Our target was a DUF4258 domain-containing protein, with this sequence: MSVELTNFVKILKSKERKIAYTKHAPKRAETRSMSLGIFESDIKNETPVAVVEQKCESLGERKFDVYYRQASGLYHRYVIVLNETIRLITLMRISKDLQKNLVRKR

Our starting binder was an antibody Fv, made of a VH and a VL chain: VH: EVQLQQSGPELVKPGASVKISCKASGYDFTYHIMNWVKQSPEKSLEWIGEMLPVVGYITYNQNFKAKATLTVDQSSSTAYMQLKSLTSEDSAVYYCARSIKRGNIIIRRAFDVWGTGTTVTVSS VL: DIQMTQSPASLSASVGATVTITCRTSENINKYLAWYQQRQGKSPQLLVYAASNLADGVPSRFSGSGSGTQYSLKINSLQSEDVARYYCQHYYDSPPTFGGGTQLEIK

In silico complex, binder last:
């Protein structure tokens, strides 16, 4: 039932689990100018910089925010549900630099 | 040993601002979520918000969005909370608190290490 | 917001006694519950997370249990050092919220 926390990254990189999408995830990627191909490459080939567990209403599933570095100060957050598949719920671009927030005011 | 050392007590006038610091040691500050919690004189506890330093992601309790601003200085492993437009209702002890992490997975909004606390007293 | 109703508000017991503090929630929180101990003049310390997992270094006389909307913290063989204020807290949804606290005293 429970995912072994020490092996979580190995689970994401495993070829045994297939990636799936909610019906709205491709539309969110398009609206946000983000690539599902980059998501798939990140999950299978890269190591996330952070993994945060969220509540999940289904007891047979676990829900995570996973953060992947894209460039200096630029990250992607993917919300995934893990069971027999890796299901993408949504995705988001994150800028870490607080100076960029001040700069956008000019 | 994991420690969260907070700045000392503040006595301030209504309408002022205060910036509370929380210096982390004994763990990798960048890759843990830092939280802030208010404890009223009546001993009630309220969550203020969280920040994940590695990515700069911040979430606020709606009740504190107009009151609090969370920042970090990664080079000094220090989290900050600024409280503005202070009133007597802001008089409290404020804690920073680190989210639990098991292996490489952060358990959001459950706290394993709390800071030393910063008492803020707002008086006329 | 999920309401946390903690009882009793205060509690007095003898050294060696067994005490139970309860926490009732306004909706199912699926064991996303923590217990904290706060001694006089000190910061809170984690006792239990995920309803029943003891935090590192916490004596085995403490235990957490419960599911759904009802949770308990049990202290066996009460010690004088257990004088503190105890809080439950859910982390099921945003914002996380705390119970009102239980003050434990030795009589």
């Amino acid at each position: 039932m429970s995912v072994e926390l020490t092996n979580f990254v190995k689970i994401l990189k495993s070829k045994e689990r297939k990636i799936a999408y909610t019906k709205h995830a491709p539309k969110r990627a398009e609206t946000r100018s983000m690539s599902l191909g980059i998501f798939e490459s990140d999950i299978k080939n890269e190591t996330p910089v952070a993994v945060v567990e969220q509540k999940c209403e289904s007891l047979g599933e676990r829900k995570f925010d996973v953060y992947y570095r894209q460039a200096s100060g630029l990250y992607h957050r993917y919300v995934i549900v893990l069971n027999e598949t890796i299901r993408l719920i949504t995705l988001m671009r994150i800028s870490k630099d607080l100076q960029k927030n001040l700069v956008r005011k000019r | 040993e994991v420690q969260l050392q907070q700045s000392g007590p503040e006595l301030v006038k209504p309408g002022a601002s205060v910036k509370i610091s929380c210096k982390a040691s004994g763990y990798d500050f960048t890759y843990h979520i830092m939280n802030w919690v208010k404890q009223s004189p009546e001993k009630s506890l309220e969550w203020i918000g969280e920040m994940l330093p590695v990515v700069g992601y911040i979430t606020y309790n709606q009740n504190f969005k107009a009151k609090a601003t969370l920042t970090v200085d990664q080079s000094s492993s220090t989290a900050y909370m600024q409280l503005k437009s202070l009133t007597s209702e802001d008089s409290a002890v404020y804690y920073c608190a680190r989210s639990i992490k098991r292996g490489n997975i952060i358990i959001r909004r459950a706290f394993d290490v709390w800071g030393t606390g910063t008492t803020v007293t707002v008086s006329s | 917001d999920i309401q946390m109703t903690q009882s009793p508000a205060s509690l007095s017991a003898s050294v060696g006694a067994t005490v139970t503090i309860t926490c009732r929630t306004s909706e199912n929180i699926n064991k996303y519950l923590a217990w904290y101990q706060q001694r006089q003049g000190k910061s809170p310390q984690l006792l239990v997370y995920a309803a029943s997992n003891l935090a590192d270094g916490v004596p085995s006389r403490f235990s957490g249990s419960g599911s759904g909307t009802q949770y308990s913290l049990k202290i066996n063989s009460l010690q004088s050092e257990d004088v503190a204020r105890y809080y439950c807290q859910h982390y099921y949804d945003s914002p996380p919220t705390f119970g009102g606290g239980t003050q434990l005293e030795i009589k």

The site centred on a target strand running from V49 to E53, the loop after it carrying K55 and E57, and nearby side chains such as F8, F64, Y67 and Y75. CDR-H3 paired with the strand, CDR-H2 lay against the two tyrosines, and VL met the lysine.

I will mark binder residues with VH or VL, numbered sequentially along each chain rather than by an antibody scheme. Each mutant was built on the best design so far, which I will call the template. All structures and changes in binding were computed, not measured.

## Mutant 1: VH V54L

We begin with VH V54L, predicted to be a far looser binder than the template. The valine had rested against target V49, with a backbone hydrogen bond to target Y75. The mutant could not be placed reliably, so I can only suggest that the longer leucine did not fit there.

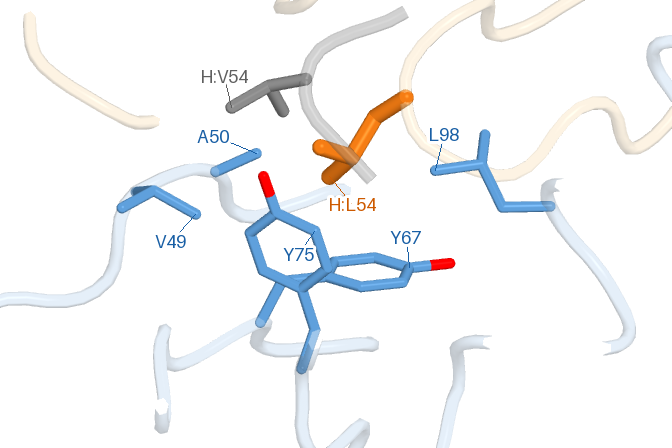
VH V54L near target V49, Y67 and Y75, with the old side chain in gray, the new one in orange and target residues in blue. In every panel, a dashed line is a polar contact in that particular model; a bond that most other predictions lack is treated as absent in the text.

## Mutant 2: VH I105Y

With VH I105Y in place, predicted binding fell steeply. The isoleucine had nestled among target L5, F8, V51 and F64, a thoroughly hydrophobic patch. No dependable structure emerged for the tyrosine, but a broad ring with a polar tip was plausibly a poor match.

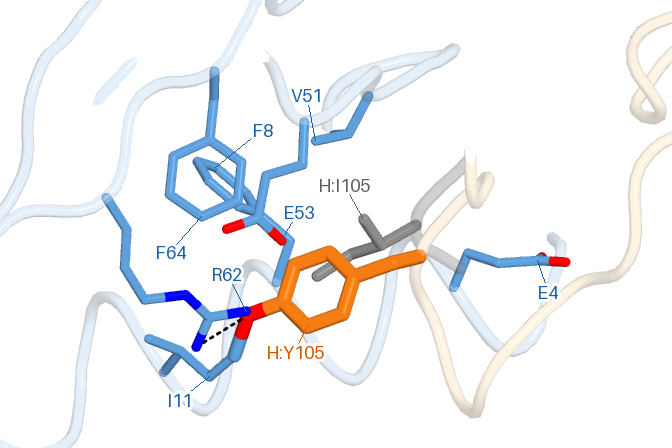
VH I105Y beside target F8, V51 and F64.

## Mutant 3: VH R108P

Owing to VH R108P, the modelled complex strengthened greatly. The arginine had leaned on target V52 and formed a salt bridge with target D65. Proline kept the former contact and gave up the latter, while VL Y92 gained a hydrogen bond to target E57.

How could that be a good trade? Proline restricts the backbone, so it may have held CDR-H3 in a shape suited to the strand. This mutant became the template.

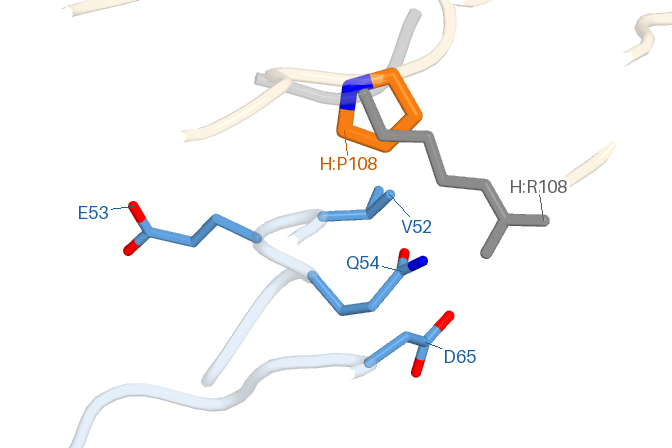
VH R108P with target V52, Q54 and D65.

## Mutant 4: VH V55I+R102K

Once VH V55I+R102K was introduced, the predicted interaction weakened sharply. Isoleucine met target Y67 and Y75 as valine had, and lysine grazed target E4 where arginine had made no lasting contact. But the binder shifted, and packing was lost between VH L52 and target Y67, and between VH Y57 and target R77. This mutant could not tell us which mutation was responsible.

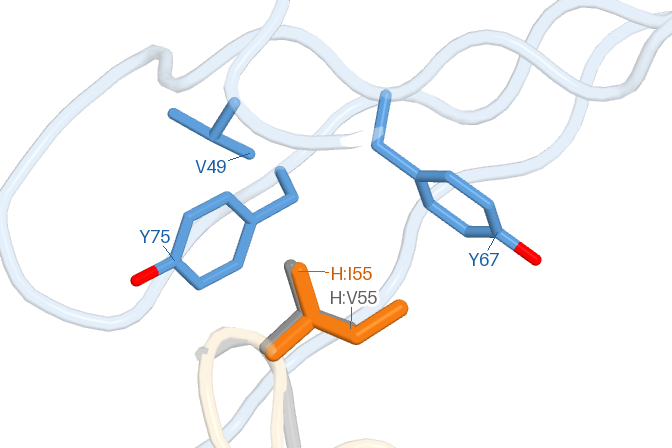
VH V55I with target V49, Y67 and Y75.

## Mutant 5: VL Y92E

Benchmarked against the template, VL Y92E ranked far lower for predicted binding. The tyrosine had lain against target K55 and E57, hydrogen-bonding to the latter. Glutamate formed a salt bridge with target K55 but brought its negative charge close to target E57, and the binder moved. Repulsion and the loss of the ring probably outweighed the new attraction.

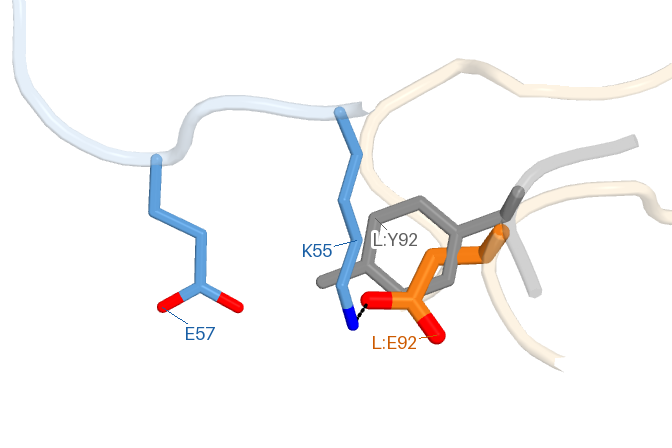
VL Y92E beside target K55 and E57.

## Mutant 6: VH I105L + VL Y92F

The computed verdict on VH I105L + VL Y92F was a much looser binder. In the template, the isoleucine touched target F8, V51, E53 and F64, and the tyrosine hydrogen-bonded to target E57. Leucine branches differently and phenylalanine lacks the hydroxyl, so either could have mattered. There was no trustworthy model to inspect.

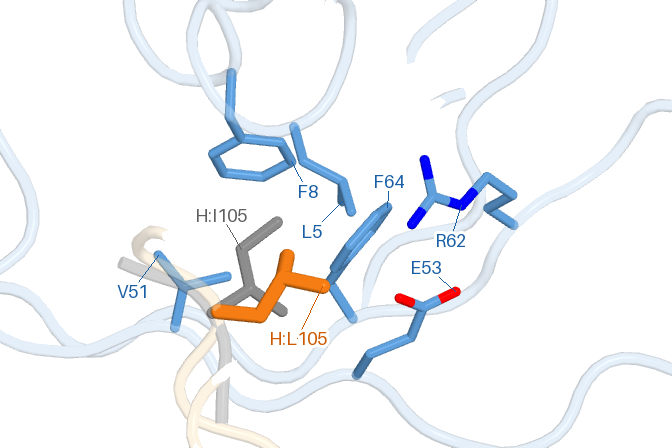
VH I105L, laid onto the template's pose, near target F8, V51, E53 and F64.

## Mutant 7: VH G56S+R109L

With VH G56S+R109L in place, expected binding dropped a long way. The glycine had brushed target K96 and Q99, and the arginine had hydrogen-bonded to target Q54. A leucine side chain cannot make that bond, and serine has less backbone freedom than glycine. The mutant's placement was uncertain, leaving both explanations open.

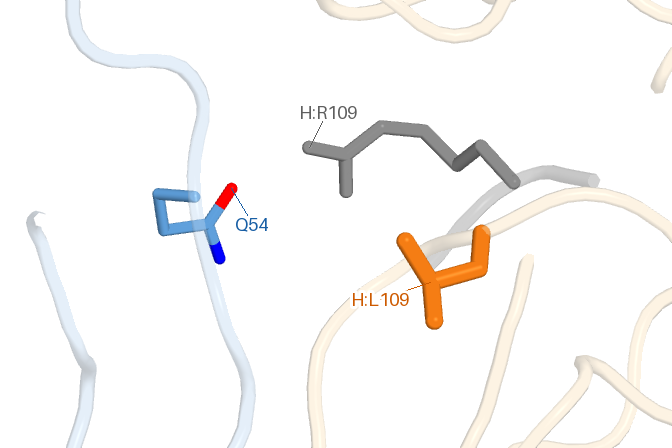
VH R109L, superimposed on the template's pose, next to target Q54.

## Mutant 8: VH L52V+I106V

Owing to VH L52V+I106V, the complex was predicted to weaken severely. VH L52 had contacted target Y67. VH I106 had covered target V52 while pairing, backbone to backbone, with target V51 and E53. Each mutation removed a carbon and may have loosened the packing, though no clear binding arrangement emerged to show it.

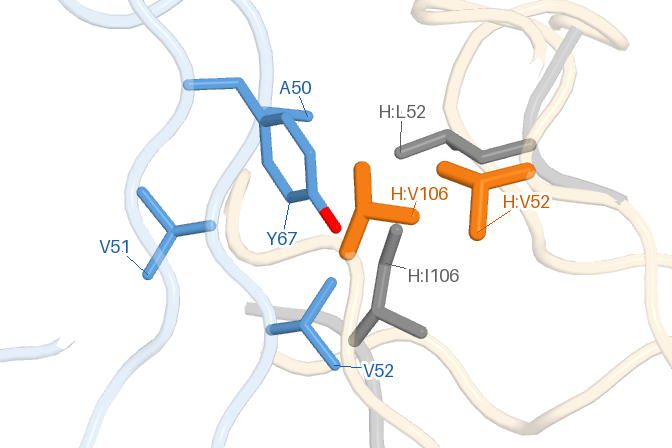
VH L52V+I106V, overlaid on the template's pose, with target V51, V52 and Y67.

## Mutant 9: VH V54L+V55F

Once VH V54L+V55F went in, the computed interaction became much weaker. The valines had fitted against target V49, Y67 and Y75, and with their larger replacements the binder found no convincing position. Since VH V54L had already been costly alone, we learned little about the phenylalanine.

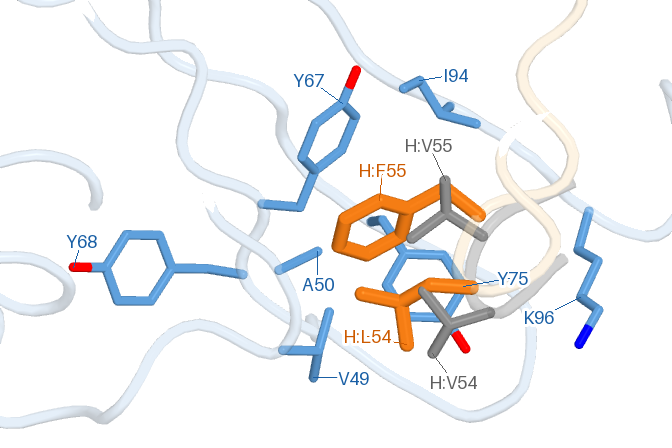
VH V54L+V55F, laid onto the template's pose, near target V49, Y67 and Y75.

## Mutant 10: VH G56L+I106V

Set against the template, VH G56L+I106V ranked lower for predicted binding. Leucine pressed against target K96 and Q99, which glycine had only skimmed. Valine preserved both the strand pairing and the contact with target V52. The contacts therefore did not explain the decline.

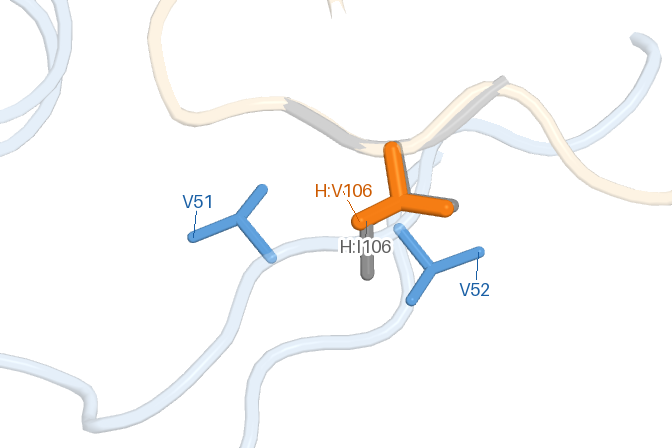
VH I106V with target V51 and V52.

## Mutant 11: VH G56T

VH G56T was predicted to bind far more loosely than the template. Threonine scarcely reached target Q99, and the binder shifted. VH V54 lost its backbone hydrogen bond to target K96, and VH Y57 lost its packing against target R77 and I94. Size alone seemed an unlikely cause, as the mutant carrying leucine here had suffered less. Perhaps the loop needed a backbone shape that glycine adopts most easily.

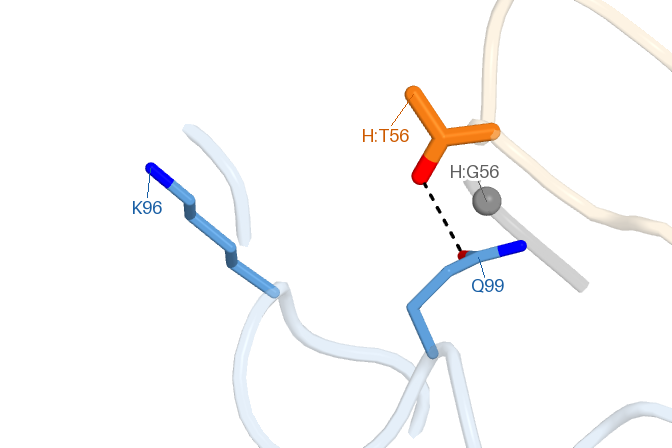
VH G56T near target K96 and Q99.

## Mutant 12: VH L52I+V54I

With VH L52I+V54I in place, modelled binding fell heavily. VH I52 still touched target Y67, and VH I54 kept the backbone hydrogen bond to target Y75, but the valine's contacts with target V49 and K96 were gone. The binder also moved, and VH Y57 lost its hydrogen bond to target R77. Apparently, exact shape mattered even among hydrophobic side chains.

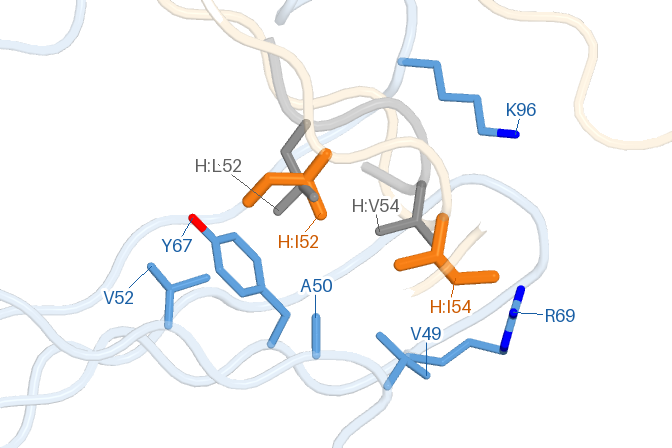
VH L52I+V54I with target V49, Y67 and K96.

## Mutant 13: VH Y57G+P108R

Owing to VH Y57G+P108R, the predicted complex weakened greatly. Glycine removed a side chain that had hydrogen-bonded to target R77 and rested on target R77 and I94. Arginine undid the favorable proline beside target V52. Both may have contributed, but the mutant gave no reliable structure.

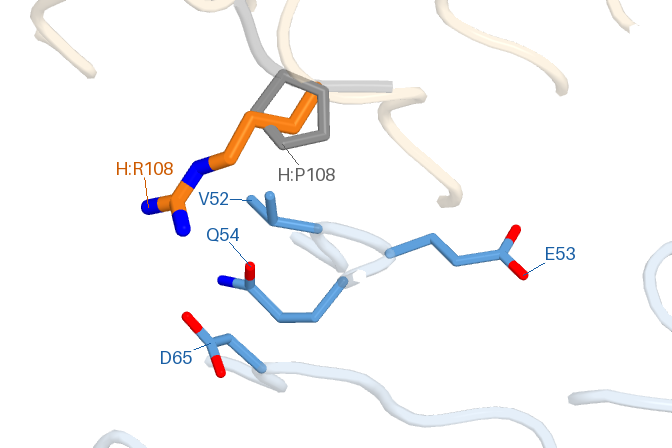
VH P108R with target V52, Q54 and D65.

## Mutant 14: VL Y92W

Once VL Y92W was introduced, the predicted interaction persisted at about the same strength. Tryptophan lacked the tyrosine's hydrogen bond to target E57 but spread across target K55, C56 and E57, and that broader contact may have compensated. The template kept its tyrosine.

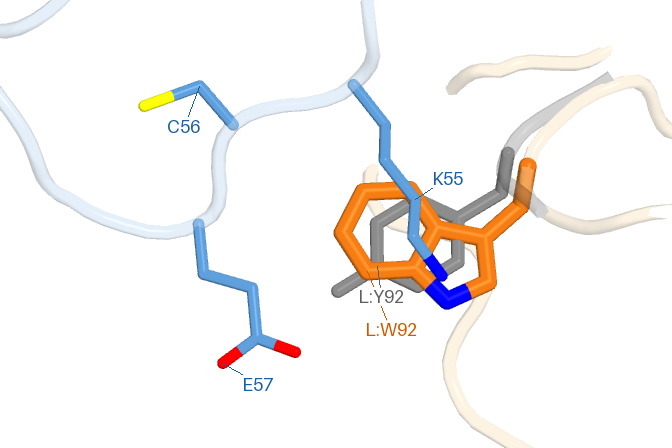
VL Y92W alongside target K55, C56 and E57.

## Mutant 15: VH V55I+A110V

Benchmarked against the template, VH V55I+A110V ranked higher for predicted binding. Isoleucine stayed against target Y67 and Y75, and neither residue at VH 110 touched the target consistently. VL Y92 gained a backbone hydrogen bond to target K55, while packing was lost from VH L52 to target Y67 and from VH Y57 to target R77 and I94.

That exchange did not readily explain the gain. VH V55I had fared badly with a different partner, and neither mutation was tested alone, so neither can take the credit. Both were carried forward.

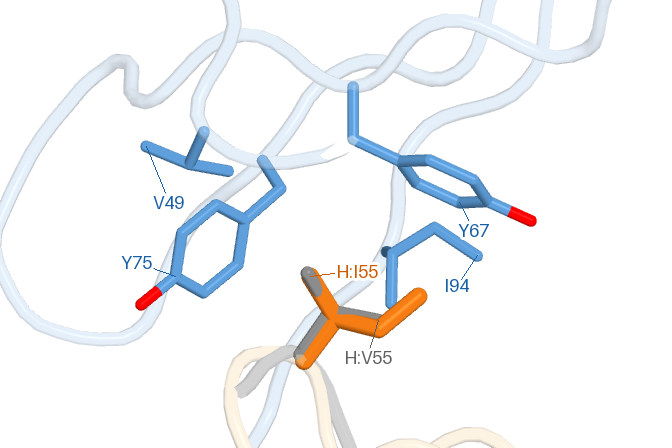
VH V55I with target V49, Y67, Y75 and I94.

## The design and its lessons

The best design overall carried VH V55I+R108P+A110V. It was predicted to bind far better than the start, with a confidently modelled interface.

Here is its sequence: VH: EVQLQQSGPELVKPGASVKISCKASGYDFTYHIMNWVKQSPEKSLEWIGEMLPVIGYITYNQNFKAKATLTVDQSSSTAYMQLKSLTSEDSAVYYCARSIKRGNIIIPRVFDVWGTGTTVTVSS VL: DIQMTQSPASLSASVGATVTITCRTSENINKYLAWYQQRQGKSPQLLVYAASNLADGVPSRFSGSGSGTQYSLKINSLQSEDVARYYCQHYYDSPPTFGGGTQLEIK

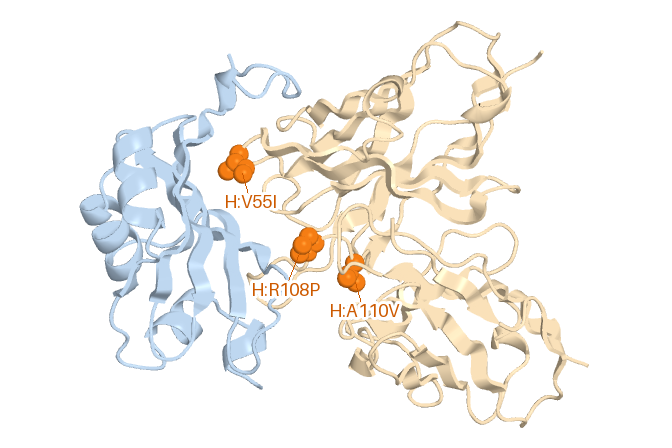
The whole final complex, with the target in pale blue, the binder in pale orange and side chains that differ from the start as orange spheres.

So what did this target want? In CDR-H3, the predictions favored isoleucine at VH 105 in the hydrophobic patch, the backbone of VH I106 paired with the target strand, and proline at VH 108 against target V52, even at the cost of a salt bridge.

In CDR-H2, they favored a compact valine at VH 54, glycine at VH 56, and a branched aliphatic residue at VH 55 against target Y67 and Y75, with isoleucine coming out ahead only alongside VH A110V. On VL, they favored tyrosine or tryptophan at position 92, with VL Y32 and the acidic VL D93 also engaging target K55.

They argued against a negative charge beside target E57, larger side chains at VH 54 or 56, and reshaping VH 105. At this site, even a conservative-looking hydrophobic swap could carry a large predicted cost.